Side-chain substitutions in a minibinder against a DUF177 domain-containing protein

The starting design was a 70-residue minibinder that laid its second helix across the target, a DUF177 domain-containing protein. All structures and effects on binding described here were predicted by computation, and none was measured in an experiment.

Target sequence: MNPFHIDLRHLPGDGKQLQGTELASFFALPETDTARAESPLTYDLQVIRDDENLVITGSVEAEFSLECGRCLERYRQRVDIPDYVTEVPIEKEGIIDLTDAIREDILLTLPNFPRCEDGNVDPRDCPAEGRFDATESPLAPETPGTGKGVWSALDNLKN

Starting binder sequence: NERIRELLEELFEVIEEMREELREIIRKIFRARSGSARRRLFRRLLRVYQRHMRRINRVMRQIFEALARQ

Co-folded model of the target and the binder:
């Protein structure tokens, strides 16, 4: 059953509530993508017709794993959008499937170039820290002079 | 060697797939008749780009690993 099939002919004027979970396969991630869905999609959504658009509001949550581009170790990233809002155009009357829009919106929160620092579930340091950052090295802690990022370089030019 | 050649061919295939998919979506964006349709298509464009960039990054790392074995 696809809960995201919306029959416009039976959509109440004050909207329709969609609440539940979908299997991780909802995300349809291909084997060539290093991102993997690690949880079901959890959603609590309201769908309302506004003129020539469906407006979807509510919350979505899912957890993924990604491969860090520096160390090749996997890390976990939870996506939690408590104030999700999107529009889907009504191109033709009948049934509209919201699946692609919701899937795209959630997946777009994931990074193009994943790094361990993007992990927010049991976060850890990247074992390859510094290999791809000419200004960074995993050295013993230093009290002063720790600003080695891009913005740190700009601060040095001010001096 | 034969592995590196196969990986380079895969890289070119991925890049060409990306170019074709992006071009098709861009054409639809220029023809879209509402702001919401255009915004939806733009998000689709970003998703296609995201998907292929991760594929490209993985193939590139496989090439570097194969070169490191030499």
């Amino acid at each position: 059953m696809n809960p995201f099939h919306i029959d416009l002919r039976h959509l109440p004027g004050d909207g329709k509530q969609l609440q539940g979970t979908e299997l991780a396969s909802f995300f349809a991630l291909p084997e060539t993508d290093t991102a993997r869905a690690e949880s079901p999609l959890t959603y609590d959504l309201q769908v309302i017709r506004d003129d020539e658009n469906l407006v979807i509001t509510g919350s979505v949550e899912a957890e993924f794993s990604l491969e860090c581009g520096r160390c090749l170790e996997r890390y976990r990233q939870r996506v939690d959008i408590p104030d999700y809002v999107t529009e889907v155009p009504i191109e033709k009357e009948g049934i509209i499937d919201l699946t692609d829009a919701i899937r795209e919106d959630i997946l777009l929160t994931l990074p193009n170039f994943p790094r361990c620092e993007d992990g927010n579930v049991d976060p850890r340091d990247c074992p390859a820290e510094g290999r791809f950052d000419a200004t960074e090295s995993p050295l013993a802690p230093e009290t002063p002079g720790t600003g080695k990022g891009v913005w740190s370089a700009l601060d040095n030019l001010k001096n | 060697n034969e592995r590196i050649r196969e990986l380079l061919e895969e890289l070119f295939e991925v890049i060409e797939e990306m170019r074709e998919e992006l071009r098709e979506i861009i054409r639809k964006i220029f023809r879209a008749r509402s702001g919401s349709a255009r915004r939806r298509l733009f998000r689709r464009l970003l998703r296609v780009y995201q998907r292929h960039m991760r594929r490209i990054n993985r193939v590139m790392r496989q090439i570097f690993e194969a070169l490191a074995r030499q």

The contacting face of the helix was rich in arginine. At one end, binder Arg39, Arg40, Arg43 and Arg44 met the target's acidic Glu87, Glu104 and Asp105. In the middle, binder Arg47 and Gln50 lay against target Leu107 and Leu108. Farther along, binder Arg54, Arg58 and Arg61 reached a surface made largely of loops.

Each mutant was built on and compared with the reference, meaning the best design up to that point.

1. The first mutant combined Ala37→Glu and Arg47→Leu. Ala37 had rested on target Pro89, while Arg47 had formed a salt bridge with target Asp33 and lain against Glu104, Leu107 and Leu108. The pair was predicted to diminish binding. The binder shifted, Glu37 only grazed target Glu91, and Leu47 kept the packing without the bridge. An added carboxylate near an acidic surface may have been responsible, but the two effects were not separated.

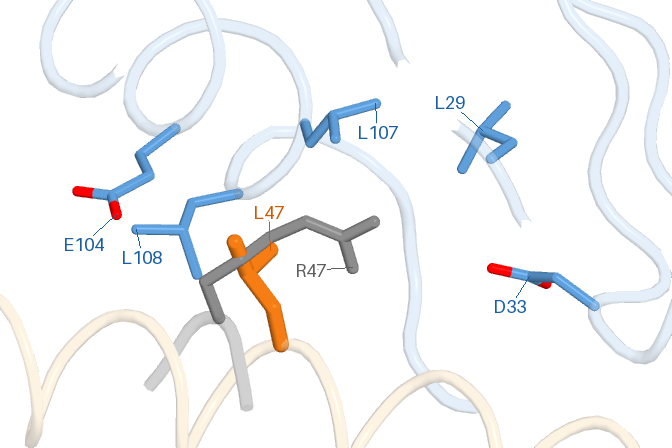
Arg47→Leu near target Asp33, Glu104, Leu107 and Leu108, with the old side chain gray, the new one orange and target residues blue. The close-ups each come from a single predicted structure, whose polar contacts are dashed; only those that persist from model to model count as bonds in the text.

2. Ser36→Phe and Arg47→Phe replaced a serine hydrogen-bonded to target Asn53 and the arginine paired with target Asp33. These substitutions were predicted to diminish binding. Both rings found packing partners, but the two polar links disappeared, as did hydrogen bonds from binder Arg40 and Gln50 to the target backbone. The aromatic contacts apparently failed to repay those losses.

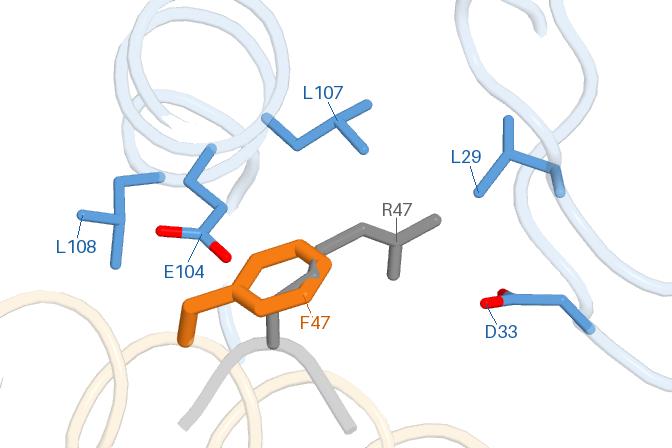
Arg47→Phe near target Asp33, Glu104, Leu107 and Leu108.

3. Arg61→Ala shortened a residue that had hydrogen-bonded to the backbone of target Gly69 and touched Leu72. Predicted binding was essentially unchanged, and the starting design remained the reference. Ala61 made no lasting contact and the binder shifted, suggesting that the arginine's contacts were dispensable.

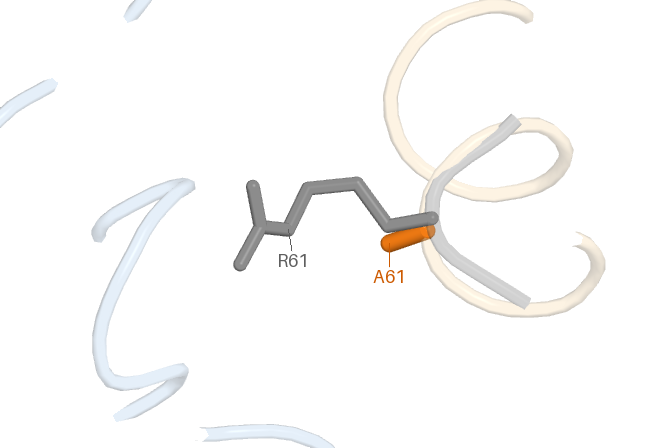
Arg61→Ala, with the old binder superimposed on the new pose.

4. Gln50→Asn was paired with Asn57→Ala. Gln50 had hydrogen-bonded to the target backbone at Leu107 and Leu110 and touched Leu108 and Asn112; Asn57 had rested on target Phe113. The mutant was predicted to boost binding and became the reference. Asn50 retained only the Asn112 contact, Ala57 stayed on Phe113, and binder Arg47 moved its salt bridge from target Asp33 to Glu104. A shorter residue at 50 may have fitted more easily, or a methyl group may have suited the aromatic ring better than an amide. Neither substitution could be credited alone.

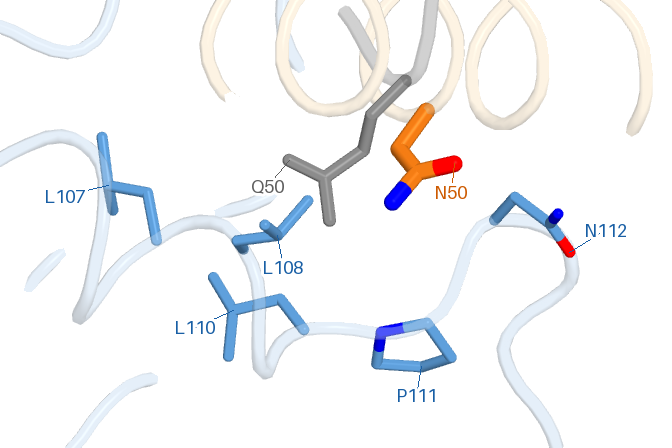
Gln50→Asn beside target Leu107, Leu108, Leu110 and Asn112.

5. Arg43→Glu reversed the charge of a residue that had paired with target Asp105 and leaned on Leu108. It was predicted to diminish binding sharply. Glu43 still touched the leucine but placed a negative charge beside Asp105, and binder Arg39 and Arg40 lost salt bridges. Repulsion probably unsettled this end of the interface.

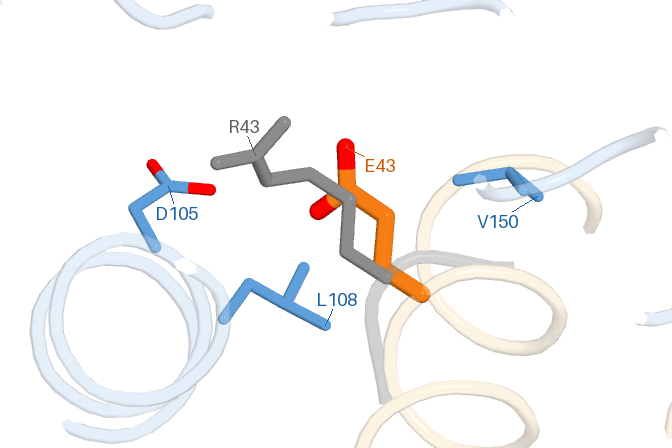
Arg43→Glu beside target Asp105 and Leu108.

6. Arg54→Ile put a branched hydrocarbon where arginine had bridged to target Asp33, hydrogen-bonded to the backbone at Pro111 and Asn112, and lain against Asn112 and Pro114. The substitution was predicted to diminish binding greatly. The binder could no longer be placed reliably, so no new contacts could be assigned. Arg54 may have anchored the helix by joining two target loops.

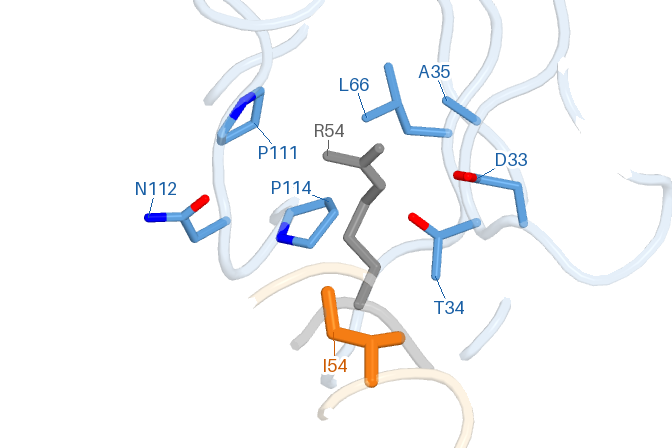
Arg54→Ile among target Asp33, Pro111, Asn112 and Pro114.

7. Ala37→Ser and Glu65→Tyr altered residues that had, respectively, touched target Pro89 and formed a salt bridge with target Arg131. Modelled binding stayed about level, and neither was kept. Ser37 hydrogen-bonded to target Glu91, while Tyr65 bonded to the backbone of target Arg70 and rested on Leu72. The new contacts seemed to be worth about as much as the old.

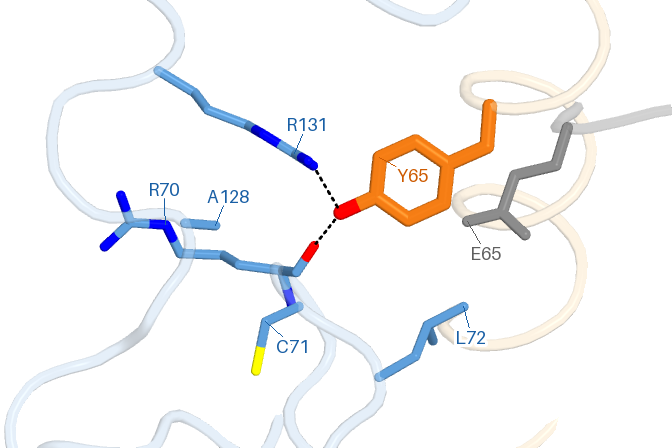
Glu65→Tyr near target Arg70, Leu72 and Arg131.

8. Arg40→Leu replaced a residue that had paired with target Glu104 and Asp105, hydrogen-bonded to Thr86 and the Ala101 backbone, and touched Val88, Pro89 and Ala101. Leucine was predicted to diminish binding severely. It preserved packing against Pro89 and Ala101 but none of the polar links. New contacts from binder Arg43 and Arg44 apparently could not replace the guanidinium group's network.

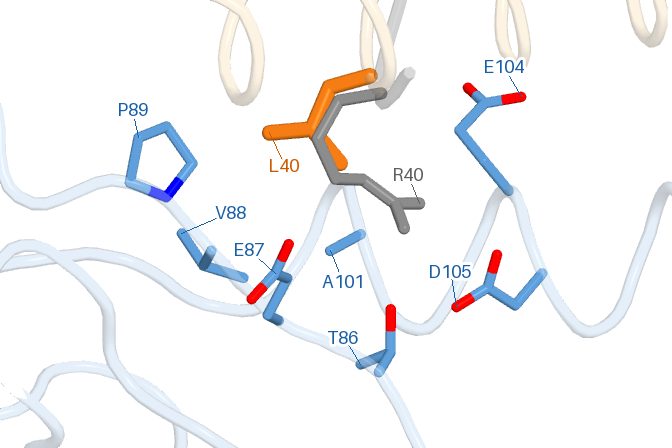
Arg40→Leu among target Thr86, Pro89, Ala101, Glu104 and Asp105.

9. Arg54→Leu came with Glu65→Met. Arg54 had linked target Asp33 to the loop around Pro111, and Glu65 had paired with target Arg131. Together they were predicted to diminish binding by a wide margin. No dependable arrangement of the complex emerged. Loss of Arg54 was the likelier cause, since isoleucine there had produced the same result by itself.

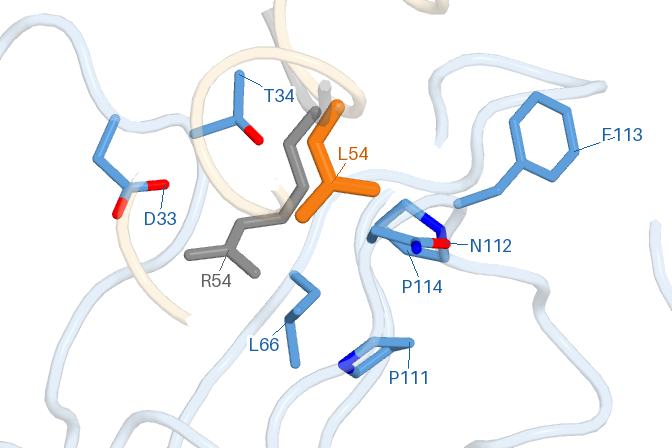
Arg54→Leu, superimposed on the earlier design's pose, near target Asp33, Pro111, Asn112 and Pro114.

10. Asn50→Arg lengthened a side chain that had touched only target Asn112. This was predicted to diminish binding strongly. Arg50 nevertheless kept that contact and added hydrogen bonds to the target backbone at Leu108 and Leu110, so the contacts did not explain the result. Confining a large charged group there may have been costly.

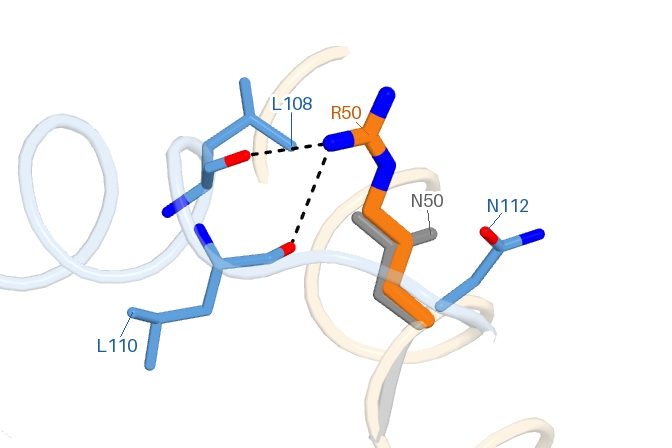
Asn50→Arg beside target Leu108, Leu110 and Asn112.

11. Ala37→Glu and Arg39→His changed the alanine on target Pro89 and the arginine paired with target Glu87. The combination was predicted to diminish binding. Neither new residue held a stable contact, and binder Ser36 and Arg40 lost hydrogen bonds. Both had also lost bonds in the first mutant, which pointed to the shared Glu37 without isolating it.

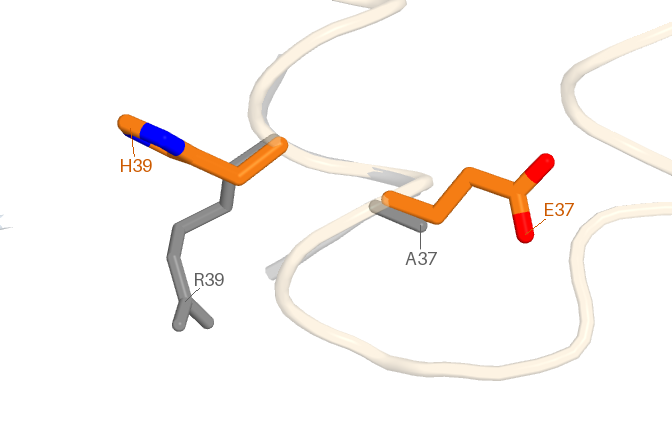
Ala37→Glu and Arg39→His, with the old binder superimposed on the new pose.

12. Arg40→Tyr exchanged the arginine linking target Thr86, Ala101, Glu104 and Asp105 for an aromatic residue. The exchange was predicted to diminish binding greatly. Tyr40 merely lay against target Asp100 and Ala101, and binder Arg44 lost its bridge to target Glu104. As with leucine, a neutral side chain seemed a poor match for this acidic site.

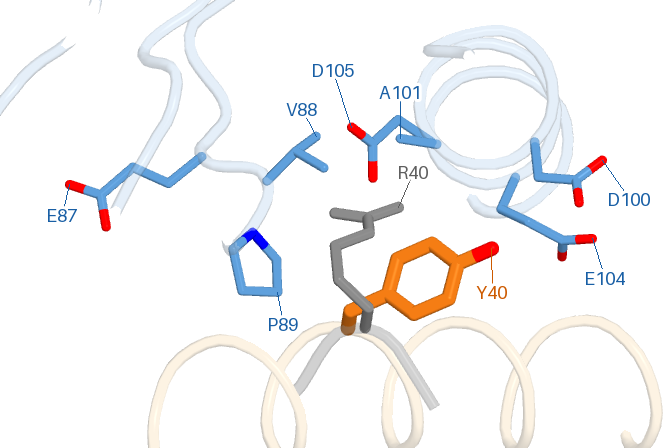
Arg40→Tyr among target Asp100, Ala101, Glu104 and Asp105.

13. Arg54→Ile was combined with Arg58→Phe. Arg54 had held target Asp33 and the Pro111 loop, while Arg58 had touched target Thr34 and paired with Glu67. The double substitution was predicted to diminish binding severely, and the binder's position became uncertain. Because Ile54 alone had done as much, the effect of Phe58 could not be judged.

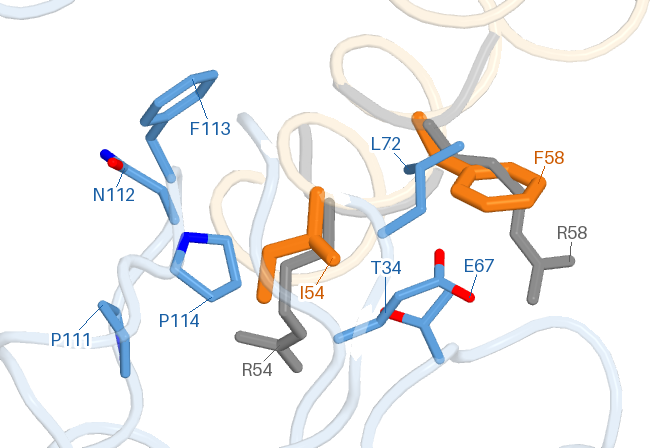
Arg54→Ile and Arg58→Phe, superimposed on the earlier design's pose, near target Thr34, Glu67, Pro111 and Asn112.

14. Arg39→Ala and Glu65→Ile replaced the salt-bridge partners of target Glu87 and Arg131, respectively. Computed binding hardly moved, and the reference stood. Ala39 had no persistent partner, Ile65 just brushed target Leu72, and binder Arg47 gained contact with target Leu108. Both bridges probably contributed little, as is common for ion pairs exposed to water.

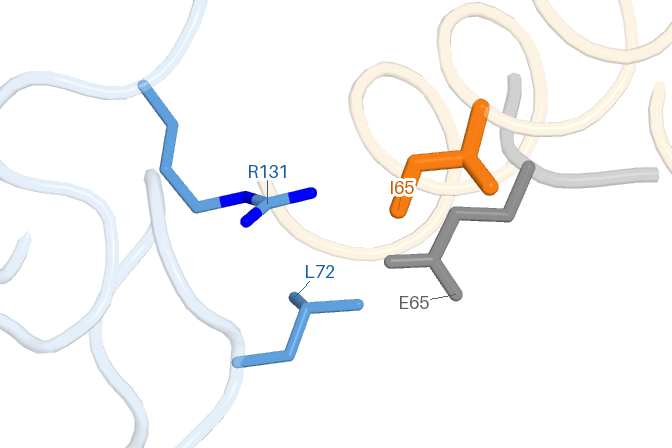
Glu65→Ile near target Leu72 and Arg131.

15. Arg54→Lys placed a different positive group at the position that had engaged target Asp33, Pro111, Asn112 and Pro114. Lysine was predicted to diminish binding sharply, leaving no trustworthy placement of the binder. Charge alone therefore seemed insufficient. The site probably required arginine's reach and its flat array of hydrogen-bond donors.

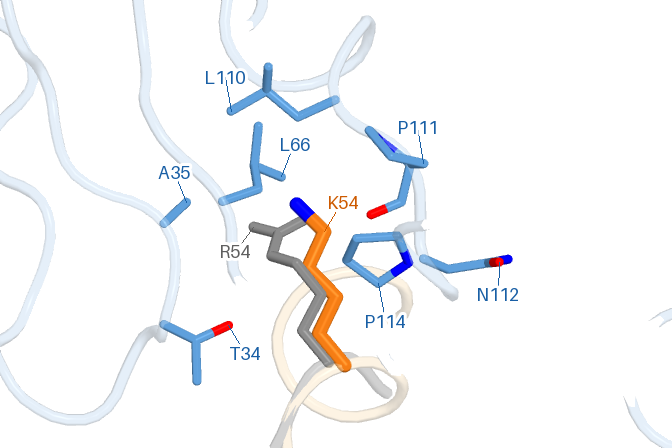
Arg54→Lys, superimposed on the earlier design's pose, near target Thr34, Pro111, Asn112 and Pro114.

16. Arg39→Gly accompanied Arg43→Val. Arg39 had paired with target Glu87, and Arg43 had paired with target Asp105 while touching Leu108. There was little change in predicted binding, and the mutant was not carried forward. Gly39 made no regular contact, whereas Val43 nestled against target Glu104 and Leu108. This tolerance suggested that Glu43 had suffered more from repulsion than from the missing bridge.

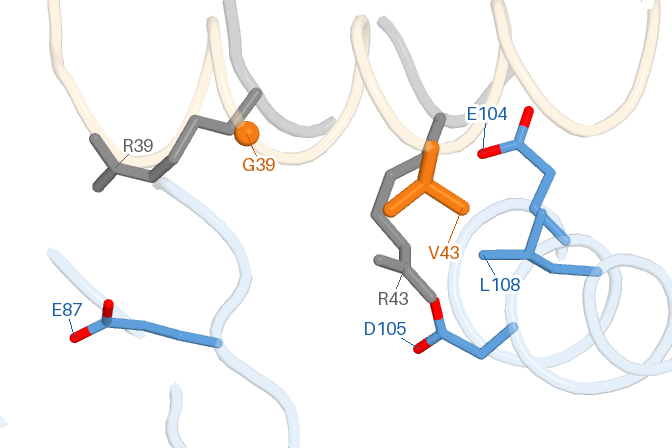
Arg43→Val and Arg39→Gly near target Glu87, Glu104, Asp105 and Leu108.

17. Arg47→Leu was made on its own. In the reference, Arg47 had lain against target Glu104 and Leu107 and formed a salt bridge with the former. The substitution was predicted to boost binding, making this mutant the reference. Leu47 contacted target Glu104, Leu107 and Leu108, and its compact aliphatic shape plausibly suited the two leucines. In the first mutant, this benefit may have been masked by Glu37, or absent because Arg47 then still bridged to target Asp33.

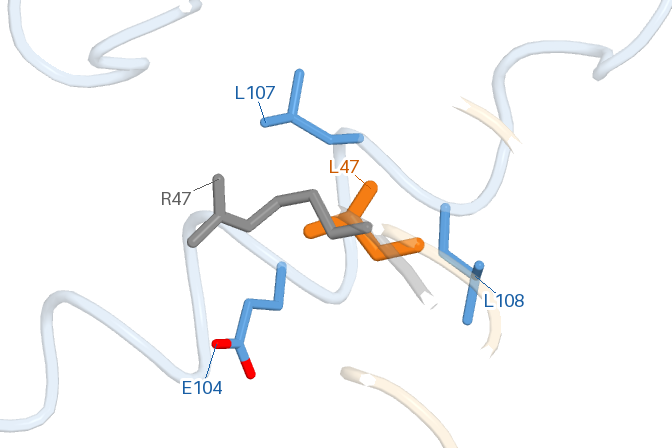
Arg47→Leu beside target Glu104, Leu107 and Leu108.

18. Arg51→Gln neutralized a residue that had rested on target Pro30 and Asp33 and paired with the latter. Binding was predicted to remain much the same, so the reference was retained. Gln51 kept both packing contacts without the bridge, and binder Arg44 gained a bridge to target Asp100, which may have offset the loss.

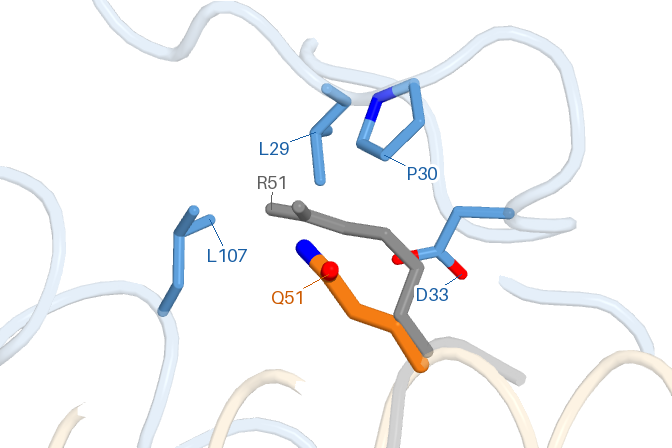
Arg51→Gln near target Pro30 and Asp33.

The best design overall was mutant 17, carrying Arg47→Leu, Gln50→Asn and Asn57→Ala. Together these were predicted to boost binding greatly over the starting design, and the interface was modelled with confidence.

Final binder sequence: NERIRELLEELFEVIEEMREELREIIRKIFRARSGSARRRLFRRLLLVYNRHMRRIARVMRQIFEALARQ

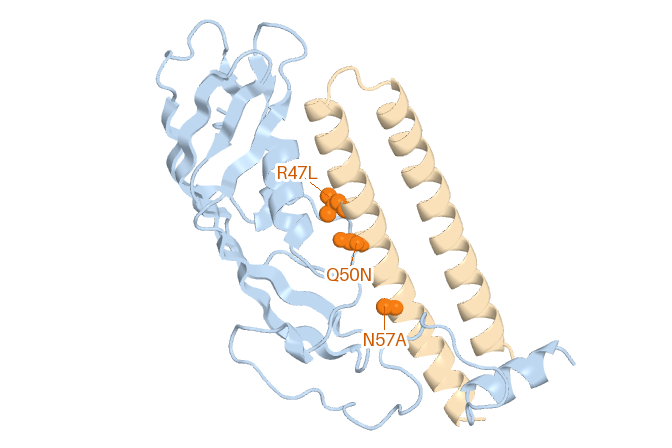
The final complex, with the target pale blue, the binder pale orange and the side chains that differ from the start shown as orange spheres.

Against this target, the predictions favored a helix anchored by two arginines. Binder Arg40 joined target Glu104 and Asp105 to nearby hydrogen-bond acceptors, and neither leucine nor tyrosine could replace it. Binder Arg54 connected target Asp33 with the Pro111 backbone, where even lysine fell far short. Between and beside these anchors, smaller side chains were favored: leucine at binder position 47 against target Leu107 and Leu108, and asparagine at 50 together with alanine at 57 against target Asn112 and Phe113.

Binder positions 39, 43, 51, 61 and 65 accepted certain neutral residues with little predicted change, so a salt bridge or hydrogen bond did not by itself mark a residue as essential. Besides loss of either anchor, the predictions disfavored glutamate at 43, arginine at 50, the pairing of phenylalanines at 36 and 47 and, less certainly, glutamate at 37.